Client: The target is a carrier domain-containing protein from Micromonospora: MVGLAELASTLRGHSAVRDARATTIRHDDRDATIGLVEFSQYVSGPELRGYVWDRLGADCGLDGVLLVDAMPLAGDALDTEYIRSAVIAGTCTLFEGPVDGIEERLLSIWTGTMNLRWIGVHDDFLDLGGDSMVAVEILSKIEEEFGEALDVYDFMSTYSIRGVASLLRGRLVLQGQ

My starting minibinder is: SEEMVEAFDYKDEMLENVEIAVEEESEEAAERVRELLAEFAEKFGEDAAANVGGFVGRYLRGVEHRVASR

Computed backbone of the complex, before any changes:
Amino acid sequence: MVGLAELASTLRGHSAVRDARATTIRHDDRDATIGLVEFSQYVSGPELRGYVWDRLGADCGLDGVLLVDAMPLAGDALDTEYIRSAVIAGTCTLFEGPVDGIEERLLSIWTGTMNLRWIGVHDDFLDLGGDSMVAVEILSKIEEEFGEALDVYDFMSTYSIRGVASLLRGRLVLQGQ
Amino acid sequence: SEEMVEAFDYKDEMLENVEIAVEEESEEAAERVRELLAEFAEKFGEDAAANVGGFVGRYLRGVEHRVASR
């Protein structure tokens, strides 16, 4: 675990970052550490999380990155309710590992196809830099692994490992009946 | 897969204009993204457009604020 100042300082080293802060919020009965980033070039939250993890280690304590136009303040302090609302709405993605065998198998497909070190189950395929070739390959591997042929519309409506896993669980239960 | 390639061609053009809109504070590039998103919605439906719209919208809100405050 590193301090909030070191997290912010590391984020400021990224070429797309104009300014950064870090704070801790309470979410789902535990603390979540969020980097807040004012950006000057296109960059995604998951990319910035991976940038920090590559430099400080995956155990550095950074859970997610929220991209902002300007720092959300309440008086002189960060507006933690704004930040919490962004997490609830999915605007700020928190890292989470797989919770069961289906998500573990999907994570293996994502990481093997996309060649990325750090993928969370909530990460949006577009934020991870996914393209049509990768998407087609992922769908092919899902059919091979699970026997389920997801179409382009199924995939484009879910875009995350957790979302695809939920869809697959529903279909596998029905087929198992 | 021609549908998948076409969908991602739209996404790539939208992202190219997002990058211009952010880096250059360009209202023209931001408007191009909105036009492409409308075409995308007609072609691929509202659910797919909502995901792409949410993705690009995270970046365009700041452009509007910065342009308006000049």

Where does it sit?

Consultant: All structures and binding outcomes here are model predictions, not assay measurements. The binder lies mainly across a hydrophobic patch that includes target F125, L126, A135, V152 and M156. Beside it are the target's acidic D124, D127 and D131, and an aromatic stretch with F39 and Y42. Binder helices 1 and 3 make most of the contact. We compare each mutant with the parent sequence, meaning the best design so far.

Client: Binder F8, in helix 1, rests against target F125, L126, D131, S132 and A135. Is F8V tolerated without loss of predicted affinity?

Consultant: No, predicted affinity drops. Valine touches only target S132 and M156. It is probably too short to fill the space the ring occupies.

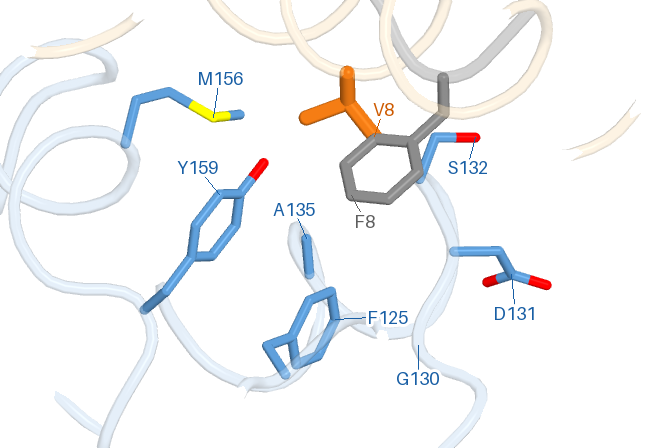
F8V near target F125, S132 and M156, with the old side chain gray, the new one orange and target residues blue. These views use one predicted model apiece and draw its polar contacts as dashes; a bond that most other predictions lack is treated as absent in the text.

Client: Is F8N, at that same hydrophobic contact, expected to bind less well than the parent sequence?

Consultant: Yes, weaker binding is predicted. The mutant has no reliable placement, so I can't describe its contacts, but a small polar amide is presumably a poor partner for this patch.

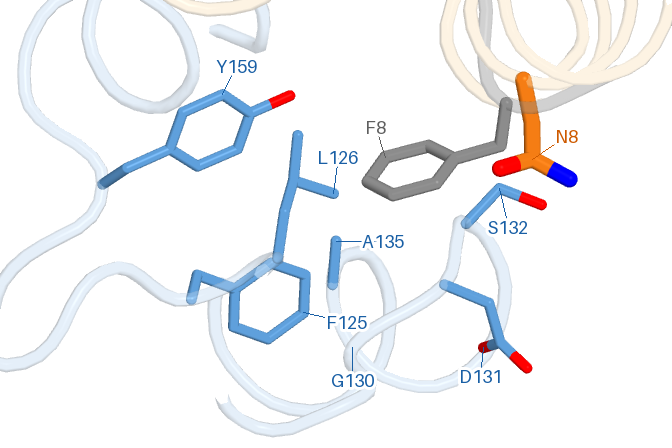
F8N with target F125, L126 and A135.

Client: Binder L15, also in helix 1, leans on target Y42. After L15Y, is it predicted to bind more or less avidly?

Consultant: Far less avidly, the prediction says. The pose is again uncertain. Tyrosine may be too bulky here, though there are no dependable contacts to confirm that.

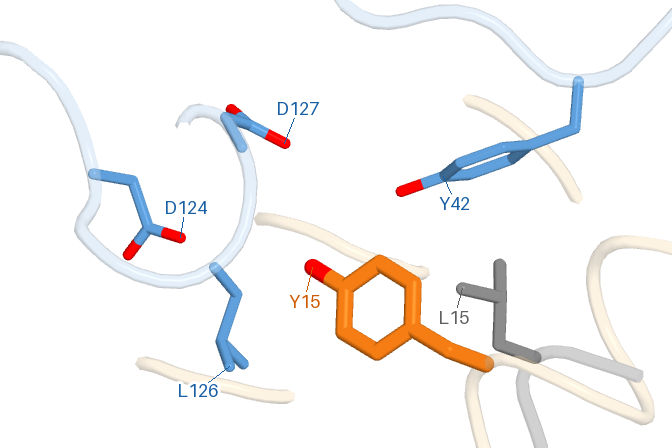
L15Y with target Y42, L126 and D127.

Client: Binder V5 only grazes target S132. How's predicted binding affected by V5I?

Consultant: It isn't, really, in the model. Isoleucine also just grazes S132, so the extra carbon apparently finds little to cover.

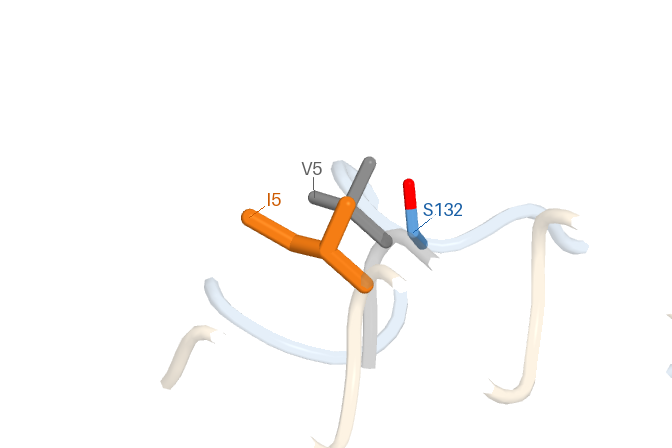
V5I beside target S132.

Client: S1, at the binder's tip, has no stable target contact. Describe the predicted binding consequence of S1R.

Consultant: None, as predicted. Arginine reaches target V136, but a contact from a presumably mobile chain end may be worth little.

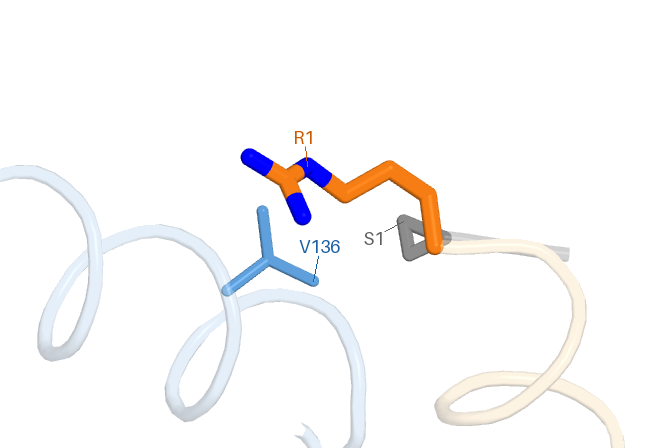
S1R beside target V136.

Client: Binder V18, in helix 1, brushes target Y42. Is V18L tolerated?

Consultant: Yes, with predicted affinity about unchanged. Leucine settles against Y42 while binder L15 loses it, so one contact seems to replace another.

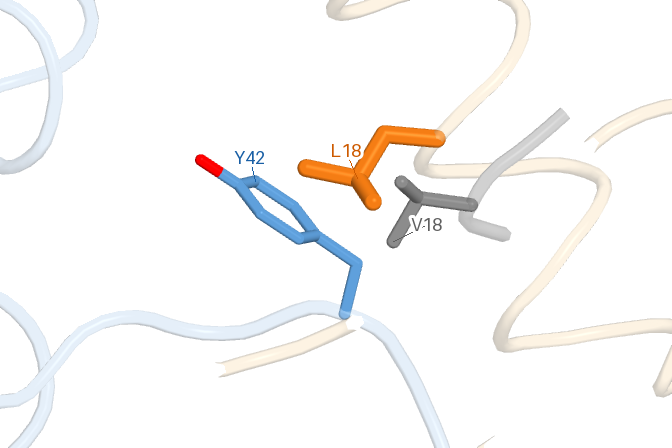
V18L beside target Y42.

Client: Binder E23 makes glancing contact with target S40. Is weaker binding expected from E23K?

Consultant: No, comparable binding is expected. Lysine hardly meets S40 either, suggesting that charge matters little at this edge.

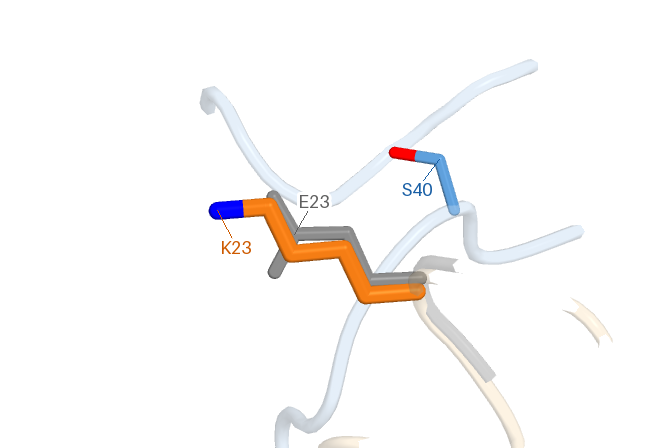
E23K beside target S40.

Client: Binder R58, in helix 3, forms a salt bridge with target D127. Is the prediction more or less avid after R58K?

Consultant: Apparently neither; modelled binding looks unchanged. Lysine keeps the bridge, probably because it too carries a positive charge on a long side chain.

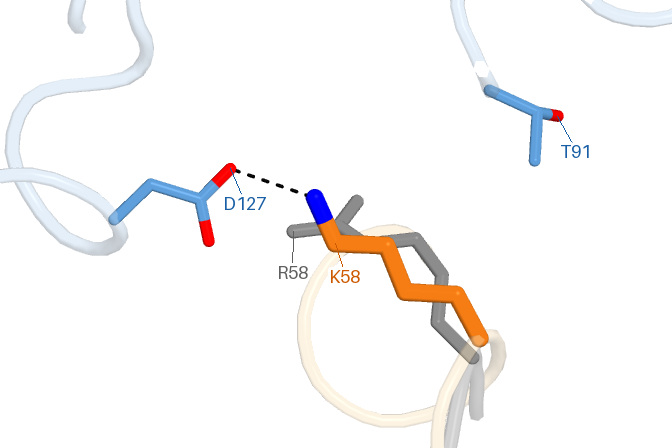
R58K with target T91 and D127.

Client: Binder V52, in helix 3, skims target L126. How's modelled binding affected by V52W?

Consultant: Hardly at all, by prediction. Tryptophan lies against target L126 and Y159 and hydrogen bonds to the latter, while binder G62 loses its backbone bond to target D69. More contact needn't mean a better design.

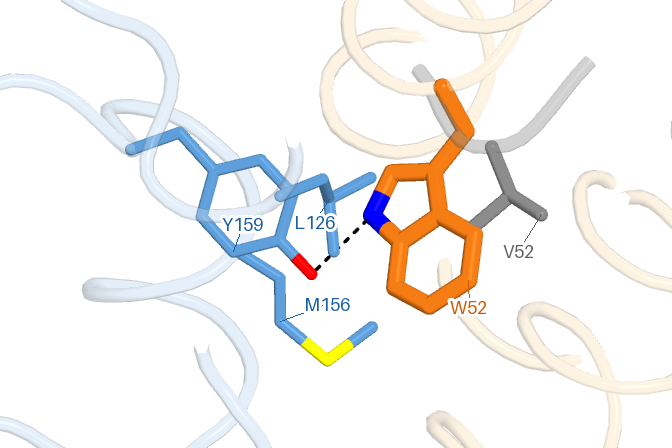
V52W with target L126, M156 and Y159.

Client: Binder H65, late in helix 3, has no lasting contact with the target. A verdict on H65Q?

Consultant: Improvement, as computed. Glutamine has no lasting contact either, and although distant binder E3 now touches target V152, that also happens in neutral mutants. The contacts don't explain the gain. H65Q joins the parent sequence.

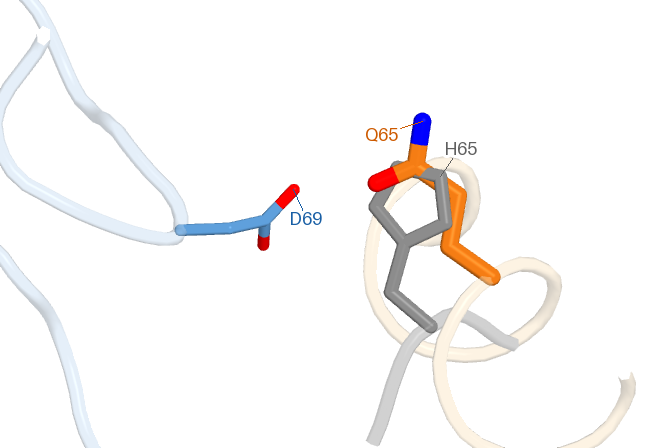
H65Q near target D69.

Client: In this parent, binder F8 touches target F125, L126, D131, S132, A135 and M156. Is F8L tolerated?

Consultant: No, predicted affinity falls. Leucine keeps only S132 and A135, and binder M4 slips off target A135 and V136. Taken with valine and asparagine, this suggests the site needs the ring's size and shape as well as hydrophobicity.

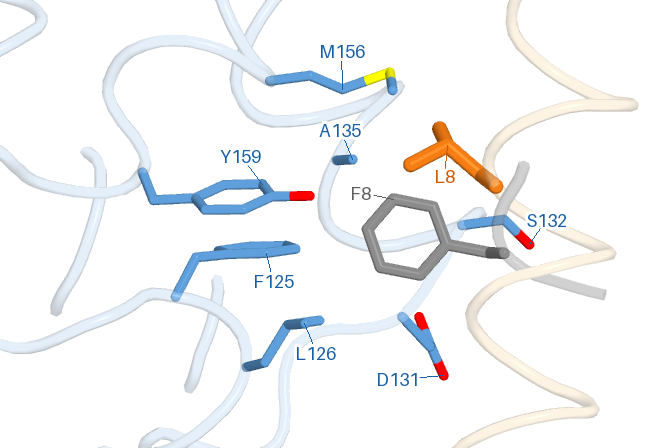
F8L with target F125, L126, S132 and A135.

Client: Binder R58 now touches target T91 besides bridging to D127. Is R58H expected to bind less well?

Consultant: Yes, much weaker binding is predicted. Histidine only brushes target L67 and T91, and the bridge is gone. Being shorter and mostly uncharged, it likely can't do what arginine and lysine both do.

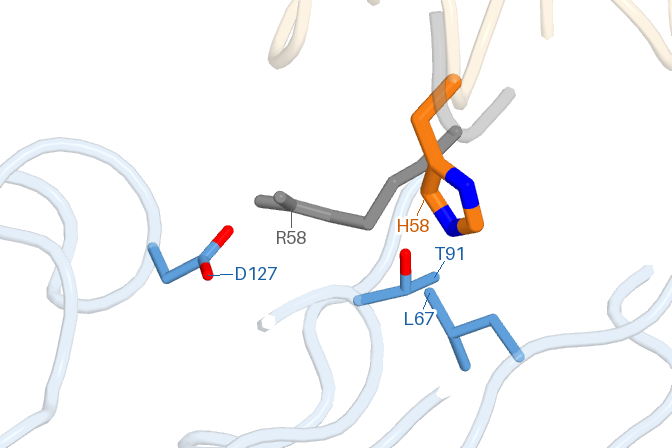
R58H with target L67, T91 and D127.

Client: Binder N51, in helix 3, hydrogen bonds to the backbone of target M156 and S157 and rests on Y159. Is modelled binding more or less avid after N51H?

Consultant: More avid, the model suggests. Histidine stays on Y159 but trades those bonds for one to target D124. Elsewhere, binder E3 gains target Y153 and binder F8 gains target F155. A ring that can also hydrogen bond may suit this partly aromatic, partly polar spot. N51H is carried forward alongside H65Q.

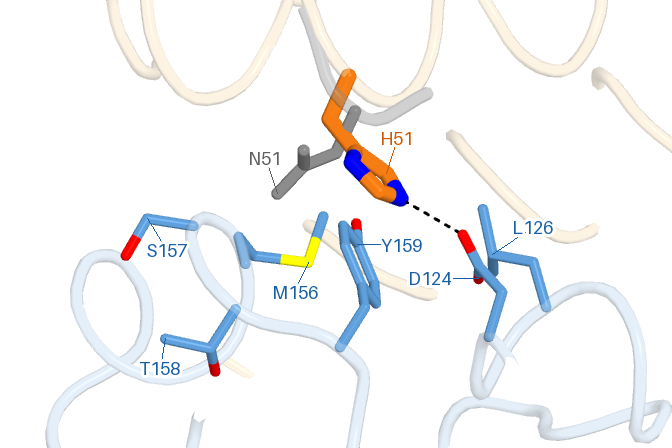
N51H with target D124, M156, S157 and Y159.

Client: Binder F44, in helix 2, lies against target Y153. How's computed binding affected by F44L?

Consultant: Predicted binding stays about level. Leucine scarcely reaches Y153, so that ring contact seems dispensable.

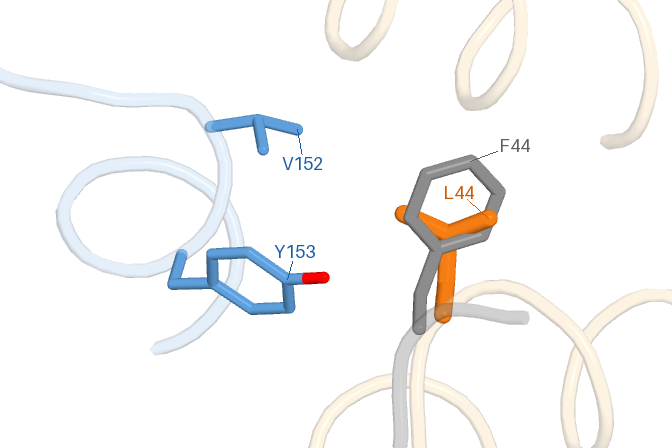
F44L with target V152 and Y153.

Client: Binder D12, in helix 1, currently touches target D131 and hydrogen bonds to S132. A verdict on D12K?

Consultant: Decline, as predicted. Lysine finds no stable partner, despite the acidic D131 nearby, and binder D9 also loses its bond to S132. Aspartate probably suits the spot as a short hydrogen bond acceptor.

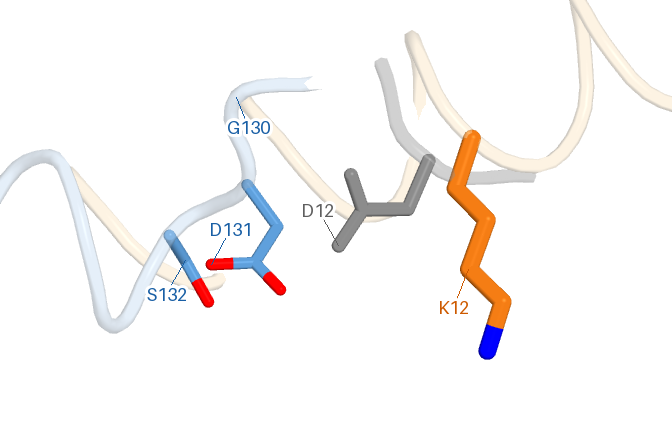
D12K with target G130, D131 and S132.

Client: Binder Y59, in helix 3, contacts target F39, Y42 and L67 and hydrogen bonds to the V43 backbone. Is Y59P tolerated?

Consultant: No, affinity is predicted to fall. Proline retains only Y42. It removes the ring and hydroxyl and may also distort the helix, and this mutant can't separate those effects.

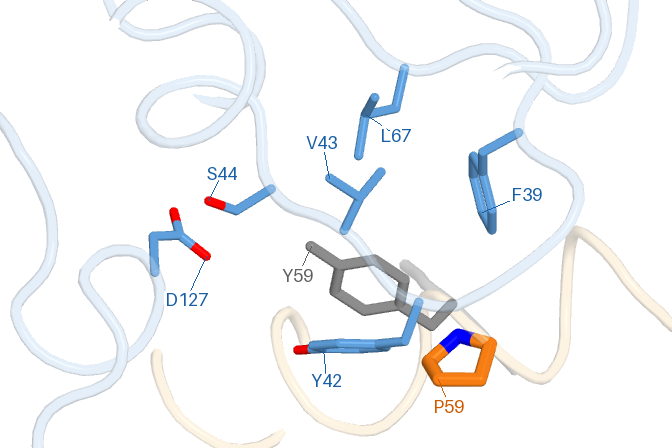
Y59P with target F39, Y42, V43 and L67.

Client: Back to binder D12, with its contacts to target D131 and S132. Is weaker binding expected from D12R?

Consultant: Yes, that is the prediction. Like lysine, arginine holds no steady contact, and binder D9 again lets go of S132. A neighboring acid is evidently no guarantee of a salt bridge.

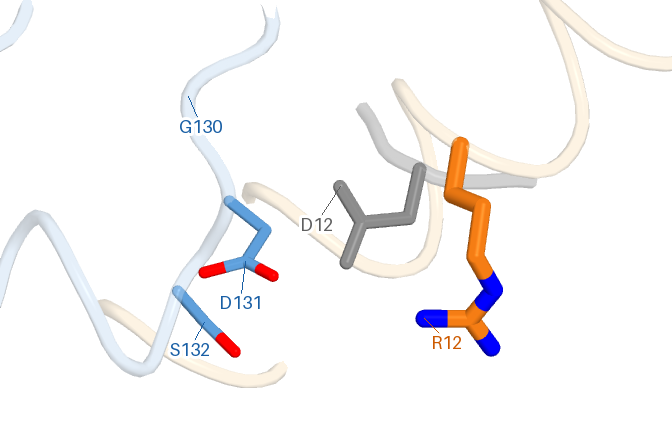
D12R with target G130, D131 and S132.

Client: Binder K11, in helix 1, rests on target L126. Is predicted binding more or less avid after K11L?

Consultant: Far more avid, by prediction. Leucine keeps the L126 contact and the pose shifts. Binder F44 gains target V152 and binder H51 bonds to the target S157 backbone, while binder E3 leaves target Y153 and binder F8 leaves target A135. Leucine plausibly covers L126 without the cost of bringing a charge into a hydrophobic patch, though the shift complicates that reading. K11L is kept.

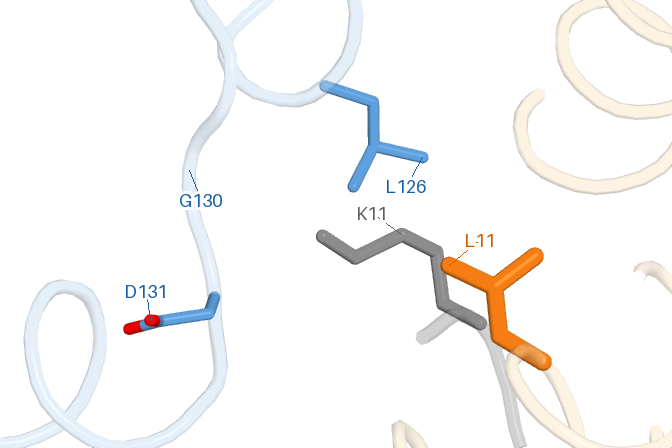
K11L with target L126, G130 and D131.

Client: Which design comes out best overall?

Consultant: The one carrying K11L, N51H and H65Q: SEEMVEAFDYLDEMLENVEIAVEEESEEAAERVRELLAEFAEKFGEDAAAHVGGFVGRYLRGVEQRVASR

It is predicted to bind far better than the start, with a confidently modelled interface. In this pose, binder Q65 hydrogen bonds to target R18 and D69, and binder R61 forms a salt bridge with D69.

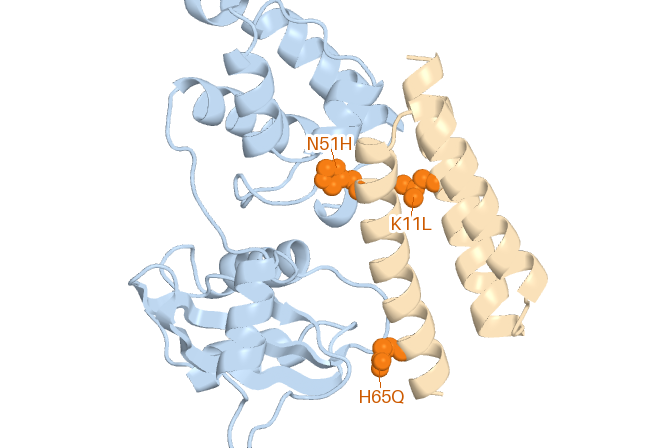
The final complex, with the target pale blue, the binder pale orange and side chains that differ from the start as orange spheres.

Client: So what does this target want from a binder?

Consultant: The predictions favor a hydrophobic face on binder helix 1: phenylalanine at 8 against target F125, L126 and M156, and leucine at 11 on L126. Binder M4 and F55 also pack into the interface, though neither is varied here. On helix 3, they favor histidine at 51 beside target Y159, a long positive side chain at 58 for target D127, tyrosine over proline at 59 against target Y42, and glutamine at 65.

They disfavor smaller residues at binder position 8, lysine or arginine in place of aspartate at 12, tyrosine in place of leucine at 15, and histidine at 58. The substitutions at 1, 5, 18, 23, 44 and 52 make little predicted difference, even where they add contact.